The target is a toxin from Bifidobacterium, or possibly one domain of it.

Target sequence: MYYNISDWRNQSDIQVYRCALKHGIDPDDSLYVAYHPQEVLVLREDPPKMLCLGFTQSGTMLEVIVLYEEQTARWVLIHAMKLRKQYRPYLERGGYRLFERGLW

Starting nanobody, numbered sequentially along the chain: QVQLVESGGGLVQPGGSLRLSCAASGSNFIFIIMGWYRQAPGEQRESVASMFIGDGADYADSVKGRFTISRDNAKNTVALQMNSLKPEDTAVYYCHAEDYDERGDEDYWGQGTQVTVSS

Predicted structure:
């Protein structure tokens, strides 16, 4: 079963690891972006590692990484920080209205 | 086990061109950032160009318009096309990559390749 096992959004108890606190992002904000990403990029397929780009509820743009930890058989959140300026064009380009992106 | 291997350095006259290449081995993942730093004798290592996963690129002011970075994410390679070279571009150029895992931030560096611009 491909997508259910690999999809971190199906796991309600994603742990935010200490290394993800390094840049001062509130874990609740990091989790919100992981569950509601505007863009997801696959960094590694096996075991899966995902870069999530999106906005907190207050409108702050974040980059967040979740990965599947084989030792625990759980998705964990290991990185969060404010979106680096170099990624802004990527989000702005990917910020086409979702309806229009869906037609491609 | 991740190794970055550079190639393409050398001696060139002012106004000439070189293309640096860097290949990553030992990784089964795409680096978030790949790029190039340089260090001249007696100076601090400085960022020259960096490229993020996707199409975001950043350049030092001193090389804008002369250098072009490109990467192939499927091959985990990054290249730097250096045109209109000047003596002040003389330095050791290092390939650089960033990744993050359960242990935190990881920076990877190549061994460096010498670029010399001299009459």
């Amino acid at each position: 079963m491909y997508y259910n096992i690999s999809d971190w959004r199906n796991q309600s108890d994603i742990q935010v690891y200490r290394c993800a606190l390094k840049h001062g992002i509130d874990p609740d904000d990091s989790l919100y972006v992981a569950y509601h990403p505007q863009e997801v990029l696959v960094l590694r397929e096996d075991p899966p590692k995902m870069l999530c780009l999106g906005f907190t509820q207050s409108g702050t743009m974040l980059e967040v990484i979740v990965l599947y930890e084989e030792q625990t058989a759980r998705w964990v959140l290991i990185h969060a920080m404010k979106l680096r300026k170099q990624y802004r064009p990527y989000l702005e380009r990917g910020g086409y209205r979702l309806f229009e992106r869906g037609l491609w | 086990q991740v190794q970055l291997v550079e190639s393409g350095g050398g001696l060139v006259q002012p106004g000439g061109s070189l293309r640096l290449s860097c290949a990553a081995s030992g990784s089964n993942f795409i680096f978030i950032i790949m790029g190039w730093y340089r260090q001249a004798p007696g100076e601090q290592r400085e960022s020259v160009a960096s490229m993020f996963i996707g199409d975001g690129a950043d350049y030092a002011d001193s090389v804008k318009g002369r250098f072009t970075i490109s990467r192939d994410n499927a091959k985990n390679t990054v290249a730097l096309q250096m045109n209109s070279l000047k003596p002040e571009d003389t330095a050791v150029y290092y390939c650089h990559a960033e990744d993050y895992d359960e242990r935190g931030d990881e920076d990877y560096w190549g061994q460096g390749t010498q670029v010399t611009v001299s009459s």

Every structure and outcome here is a computed prediction that no experiment has confirmed.

## Variant 1: E102R

The binder's E102, in CDR3, lies against the target's Y17 and L67, close to the similarly charged E69. Compared with the starting design, the predicted binding outcome for E102R is a gain. Arginine keeps both contacts, reaches the target's I78 and forms a salt bridge with E69. Relieving the repulsion probably helps, and this variant becomes the working design.

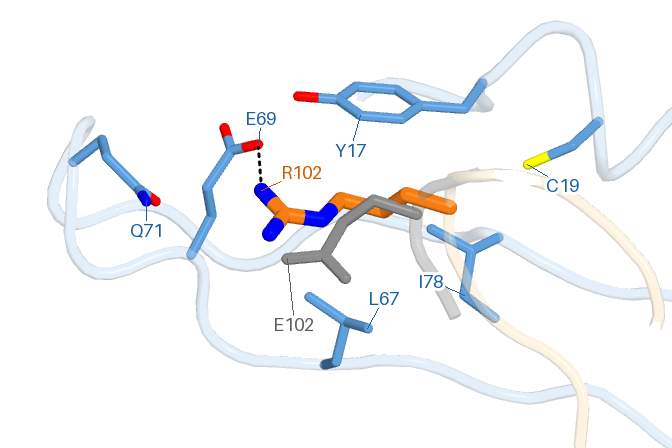
E102R near the target's Y17, L67, E69 and I78, with the old side chain gray, the new one orange and target residues blue. In every panel, a dashed line is a polar contact in that particular model; the description keeps to bonds found in a majority of the models.

## Variant 2: D58N and R102I

D58, in CDR2, touches the target's Q86, while R102 pairs with E69. Together, D58N and R102I likely leave complex formation about as favorable as before, and neither is kept. N58 still touches Q86, and I102 retains Y17 and L67 but loses I78 and the salt bridge. Unless the changes offset each other, avoiding a negative charge at 102 may matter more than supplying a positive one.

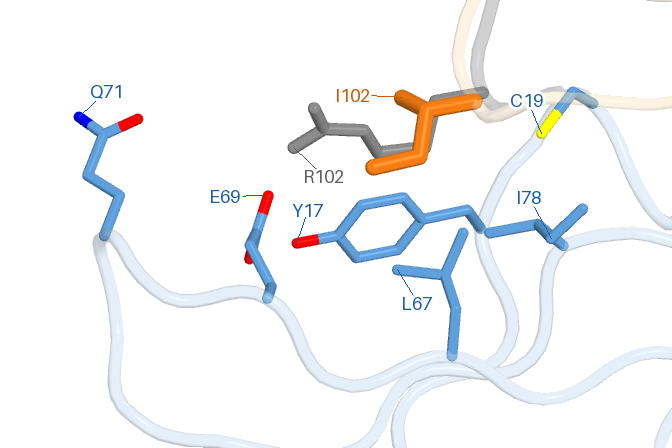
R102I beside the target's Y17, L67, E69 and I78.

## Variant 3: F29S, I30T and D105E

In CDR1, F29 rests on the target's R44, and I30 makes a backbone hydrogen bond with L43. D105, in CDR3, forms a salt bridge with the target's K22. The variant with F29S, I30T and D105E should bind more tightly than the working design, and all three are carried forward.

S29 hydrogen-bonds to the target's K49, while T30 and E105 preserve the backbone bond and the salt bridge. The new polar contact may outweigh losses elsewhere, including the bond from the binder's Y100 to the target's R84, but no single change can be credited.

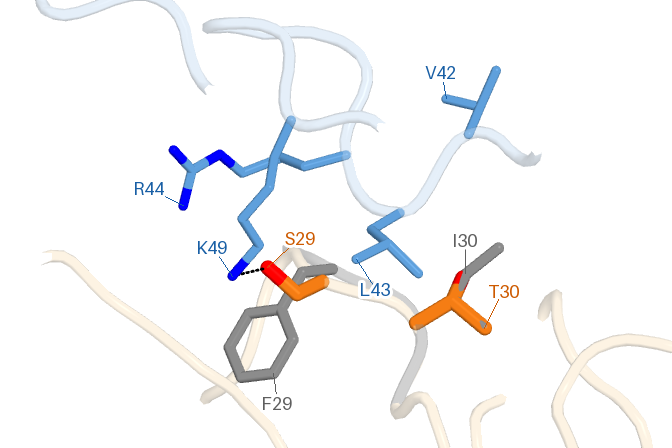
F29S and I30T beside the target's L43, R44 and K49.

## Variant 4: D99Y and Y100R

In CDR3, D99 forms a salt bridge with the target's K49. Y100 bonds to K49 through its backbone and lies on the target's I65 and H79. With D99Y and Y100R, predicted binding goes down sharply, and both are dropped. No reliable placement emerges for the binder. Removing an acid and adding a base beside a target lysine is a plausible cause.

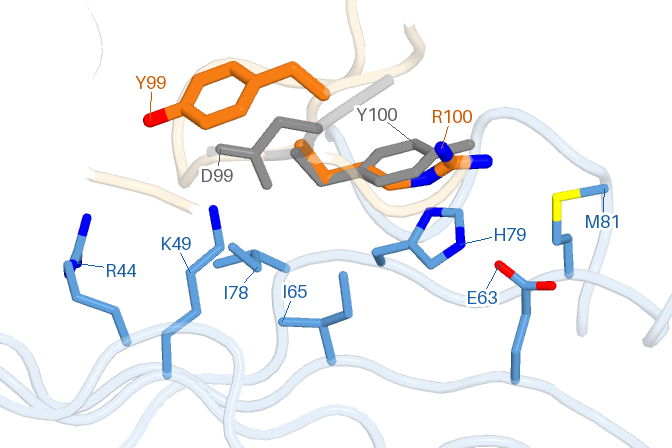
D99Y and Y100R near the target's K49, I65 and H79.

## Variant 5: S50M, D58N and Y100W

S50, in CDR2, grazes the target's Y87, D58 touches Q86, and Y100 covers I65 and H79. If S50M, D58N and Y100W are made, the binder is expected to bind much worse, so the working design stays.

M50 settles against Y87, N58 moves to the target's Y90, and W100 adds a hydrogen bond to H79. The binder's D55 loses its salt bridge with the target's R93, but the contacts otherwise offer little explanation.

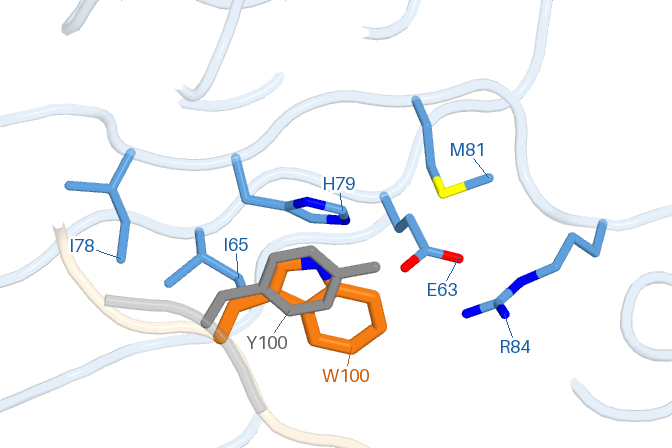
Y100W beside the target's I65, H79 and R84.

## Variant 6: S29Y, F52L and I53P

S29 hydrogen-bonds to the target's K49. In CDR2, F52 contacts the target's L51, L53, Y87 and Y90, while I53 skims L41, V42, L43 and L51. Against the working design, the predicted outcome for S29Y, F52L and I53P is a large loss, and none is kept.

Y29 finds no lasting partner, L52 touches Q86, Y87 and Y90, and P53 rests on L41 and L43. The binder's N28 also leaves the target's R44, so weaker CDR1 anchoring may contribute.

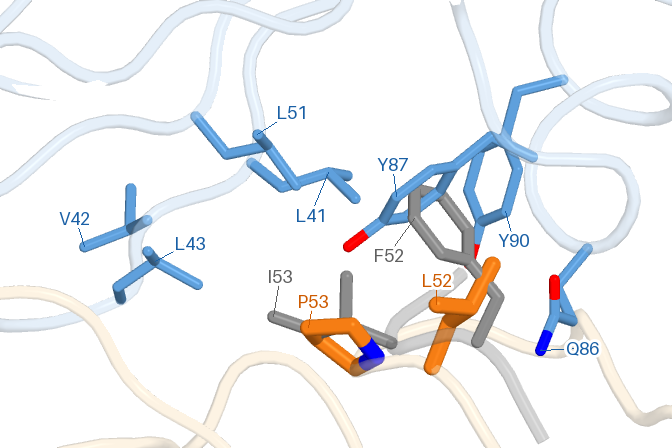
F52L and I53P near the target's L41, L43, Y87 and Y90.

## Variant 7: F52N and Y100D

F52 lies among the target's L51, L53, Y87 and Y90, and Y100 on I65 and H79. F52N with Y100D likely favors complex formation, and the pair joins the working design.

N52 touches Q86 and Y87 and hydrogen-bonds to the Q86 backbone. D100 keeps the tyrosine's contacts and adds a hydrogen bond to H79. The binder's S50 now bonds to Q86, and its I32 and I53 make backbone hydrogen bonds to Y87. Removing the ring at 52 may let this network form, though neither change is tested alone.

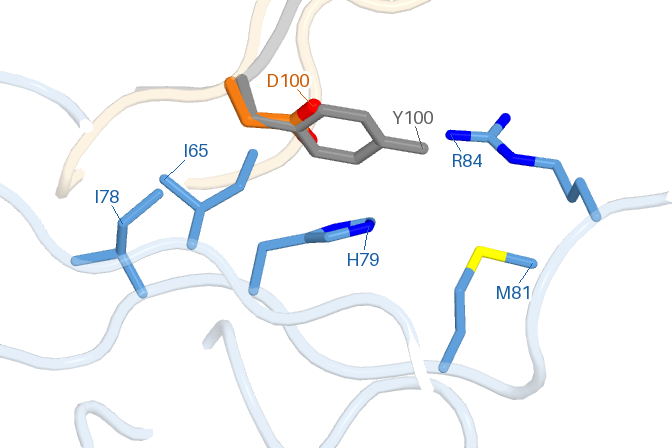
Y100D beside the target's I65, H79 and R84.

## Variant 8: D100E

D100 touches the target's I65, hydrogen-bonds to H79 and holds K49 through its backbone. The D100E variant should bind far less tightly than the working design, so aspartate stays.

Glutamate makes the same local contacts, but the binder's I32 and I53 loosen their hold on the target's Y87, and E105 loses a hydrogen bond to H23. Keeping those local contacts with a longer acid may nudge the rest of the binder out of place.

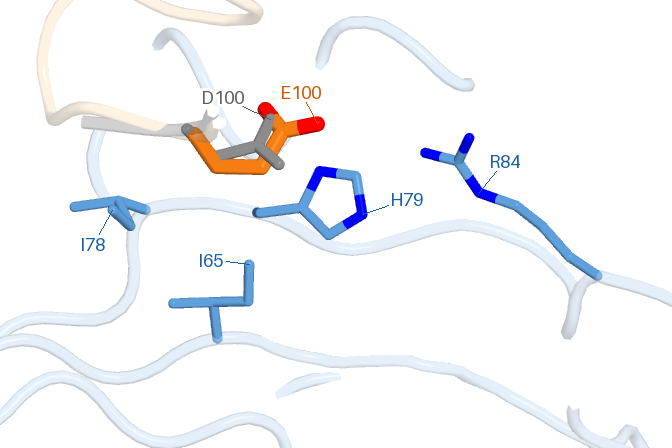
D100E beside the target's I65, H79 and R84.

## Variant 9: G56P and G104V

G56, in CDR2, only brushes the target's Q86, as G104, in CDR3, does C19. With G56P and G104V, predicted binding falls steeply, and both glycines stay. The modelled complex is too uncertain to show contacts. Glycine allows backbone angles that proline and valine resist, so either loop may depend on it for its shape.

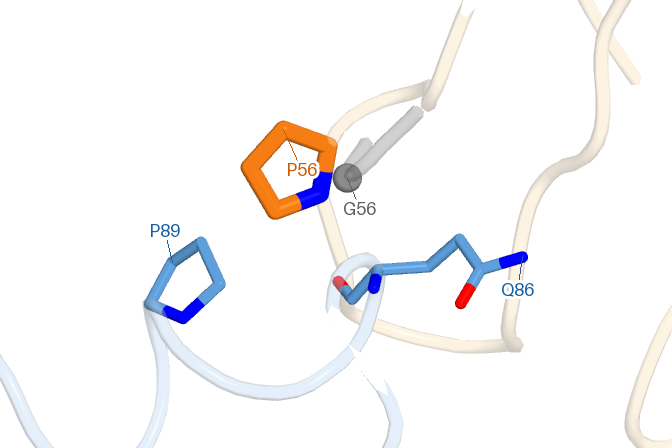
G56P near the target's Q86 and P89, with the variant laid onto the earlier design's pose.

## Variant 10: S29L

S29 now hydrogen-bonds to both R44 and K49 of the target. If S29L is made, the binder is predicted to bind much worse, so serine remains. The variant has no dependable binding position. Leucine's side chain is bulkier and cannot make those bonds, which probably suits this charged spot poorly.

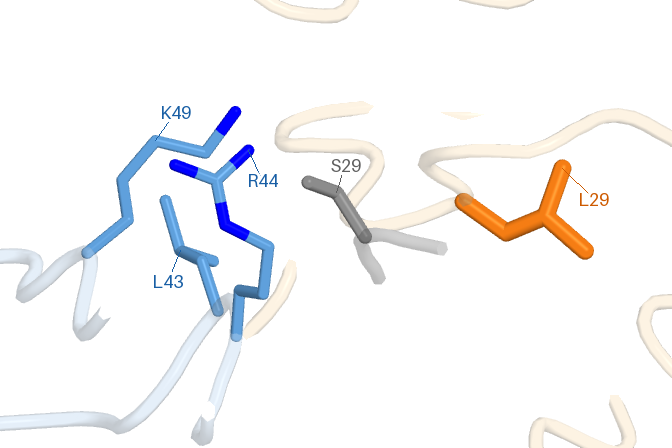
S29L near the target's R44 and K49, superimposed on the earlier design's pose.

## Variant 11: S29T, T30F and G54D

S29 bonds to the target's R44 and K49, T30 lies against L43 with a backbone hydrogen bond, and G54, in CDR2, grazes Y90. The computed binding outcome for S29T, T30F and G54D is a heavy loss, and all are discarded. The binder's placement becomes uncertain. Threonine keeps a hydroxyl at 29, but every change adds bulk, so crowding is one possibility.

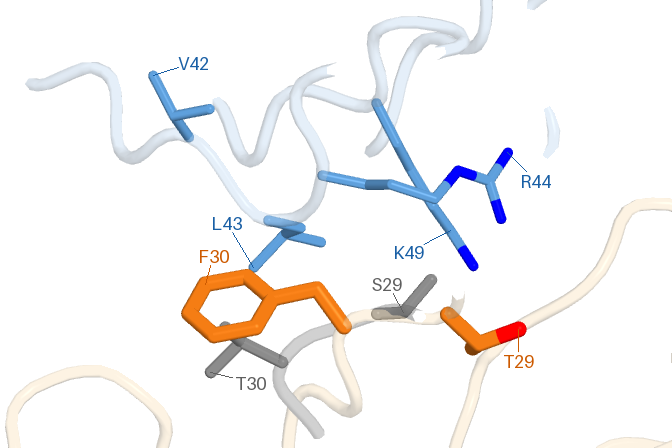
S29T and T30F beside the target's L43, R44 and K49.

## Variant 12: E98D and R102P

In CDR3, E98 forms a salt bridge with the target's R84, while R102 touches Y17 and pairs with E69. E98D with R102P likely disfavors complex formation strongly, and neither is kept. No trustworthy arrangement is found. The shorter acid may fall short of R84, or proline may distort the loop. Losing arginine's charge is a weaker explanation, since I102 is tolerated in variant 2.

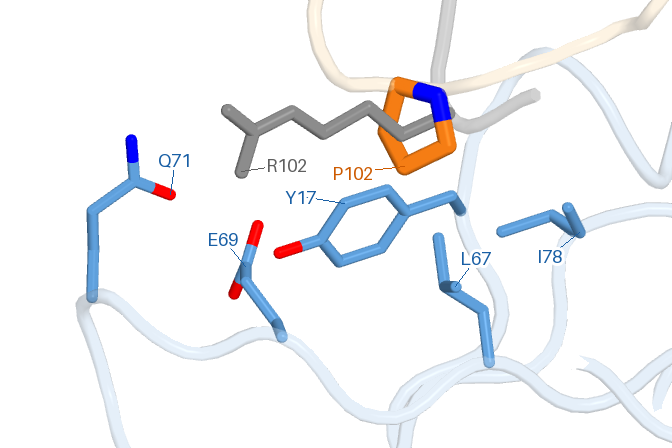
R102P near the target's Y17, L67 and E69.

## Variant 13: I53P

I53 nestles against the target's L41, L43 and Y87, with a backbone hydrogen bond to Y87. The I53P variant should bind far more weakly than the working design, and it is set aside. Its position on the target is unresolved. Proline lacks a backbone NH, restricts the loop and has less hydrophobic reach, any of which could spoil the fit.

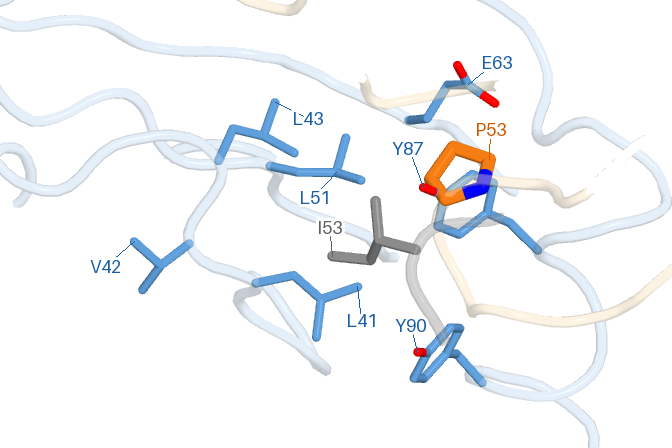
I53P near the target's L41, L43 and Y87, laid onto the earlier design's pose.

## Variant 14: N28G, S29R and I53V

N28 rests on the target's R44, S29 bonds to R44 and K49, and I53 contacts L41, L43 and Y87. With N28G, S29R and I53V, predicted binding drops a long way, so the working design stands. No convincing complex forms in the model. Arginine would bring bulk and positive charge beside basic residues, while glycine and valine trim existing packing, but their effects cannot be separated.

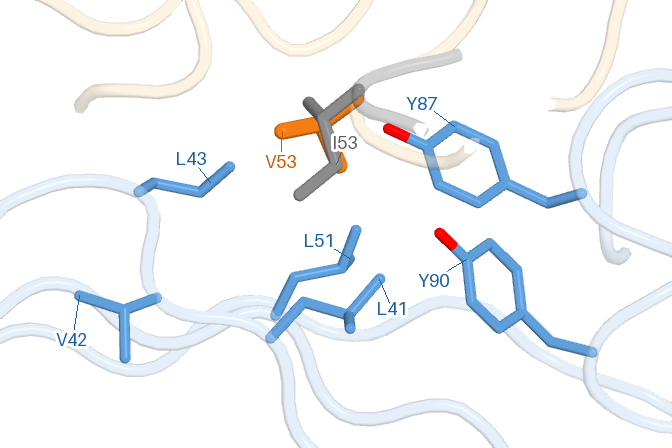
I53V near the target's L41, L43 and Y87, overlaid on the earlier design's pose.

## Variant 15: M51H

The binder's M51, in CDR2, makes only glancing contact with the target's Q86. If M51H is made, binding is expected to be much worse, so methionine stays.

Histidine has no stable target contact, and the binder shifts. S29 loses its bond to the target's K49, and I32 loses its contact with L51 and its bond to Y87. Methionine may support the loop from within the nanobody.

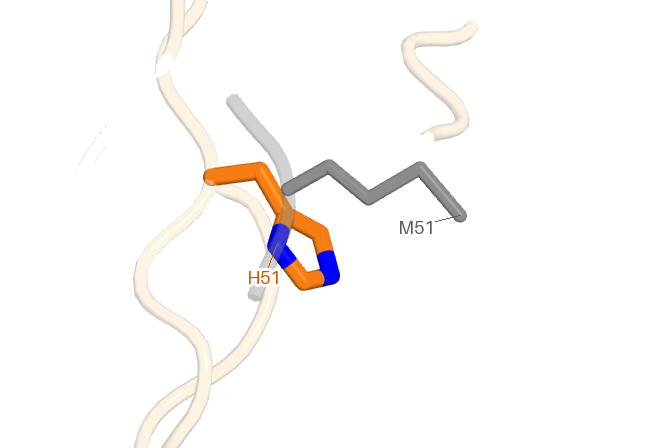
M51H, with no target residue close enough to be drawn.

## Variant 16: I33P, S50L and D100F

I33, in CDR1, lies on the target's Q86 and Y87, S50 hydrogen-bonds to Q86, and D100 to H79. The predicted outcome for I33P, S50L and D100F is a large loss against the working design, and none is adopted.

P33 only skims the target, and L50 has no persistent contact. F100 keeps the packing and backbone bond but loses the hydrogen bond to H79. The binder's I53 also leaves Y87, so a weakened hold on the Q86 and Y87 helix is a likely contributor.

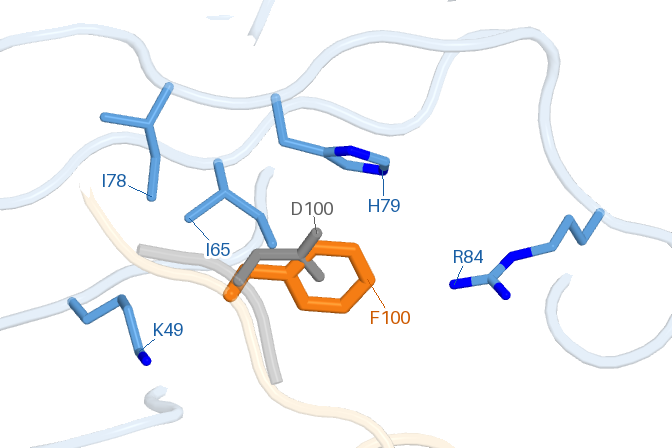
D100F beside the target's K49, I65 and H79.

## Variant 17: I53F and D58N

I53 sits against the target's L41, L43 and Y87, while D58 touches Q86 and now forms a salt bridge with K85. I53F with D58N likely makes complex formation far less favorable, and both are dropped. The binder cannot be placed with confidence. The ring may crowd its site, and asparagine gives up a charge pairing that D58 lacks at the time of variant 2.

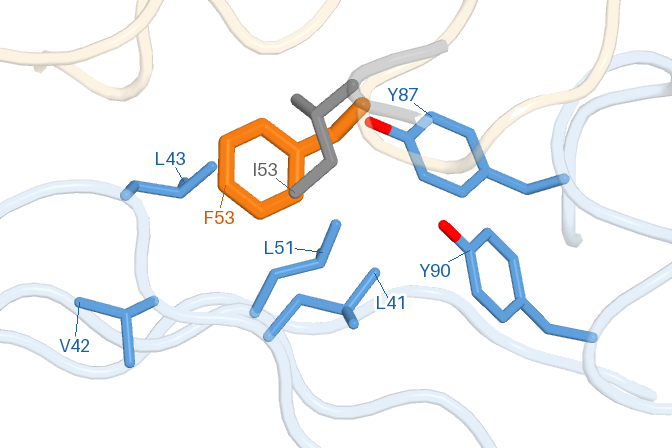
I53F near the target's L41, L43 and Y87, laid onto the earlier design's pose.

## Variant 18: D100W

D100 bonds to the target's K49 and H79 and touches I65. The D100W variant should bind about as well as the working design, which stays unchanged.

Tryptophan loses the H79 hydrogen bond but keeps the other contacts and reaches the target's H23. The binder's D101 gains a salt bridge with the target's R44, while E105 loses its bond to H23. These exchanges may balance, and they suggest that tryptophan alone does not explain variant 5.

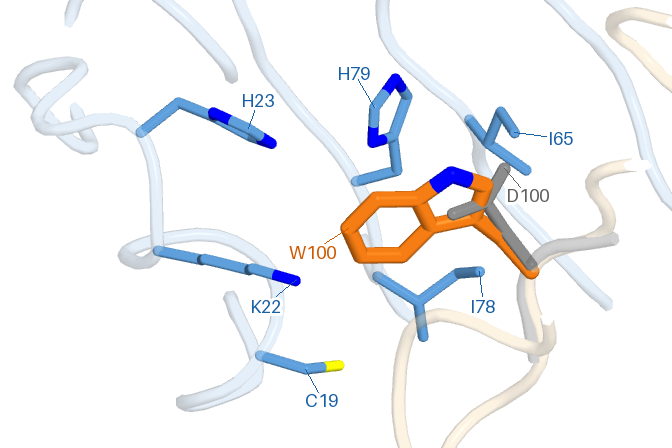
D100W near the target's H23, I65 and H79.

## What the predictions favor

The best design overall is variant 7, which carries F29S, I30T, F52N, Y100D, E102R and D105E and is predicted to bind far better than the starting nanobody.

Final sequence: QVQLVESGGGLVQPGGSLRLSCAASGSNSTFIIMGWYRQAPGEQRESVASMNIGDGADYADSVKGRFTISRDNAKNTVALQMNSLKPEDTAVYYCHAEDDDRRGEEDYWGQGTQVTVSS

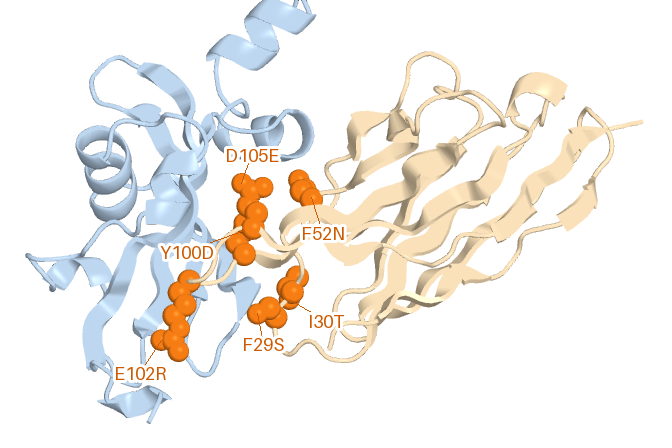
The final complex, with the target pale blue, the binder pale orange and the side chains that differ from the start as orange spheres.

Along the target's strands, the predictions favor a small polar serine at binder position 29, beside R44 and K49, and a backbone hydrogen bond from position 30 to L43. Against the helix bearing Q86 and Y87, they favor isoleucines at 32, 33 and 53 for packing, with S50 and N52 supplying hydrogen bonds.

Charges are best matched to their neighbors. The binder's D58, E98, D99 and E105 face the target's K85, R84, K49 and K22, respectively. Position 102, beside the target's E69, suits arginine and appears to tolerate isoleucine. Position 100 accepts aspartate or tryptophan against I65 and H79, but not glutamate, so neither size nor charge alone is a guide there.

The changes most clearly disfavored are leucine at 29, histidine at 51, proline at 53 and glutamate at 100, each a large predicted loss on its own. Replacing the glycines of CDR2 and CDR3 also calls for caution, although that evidence comes only from combined changes.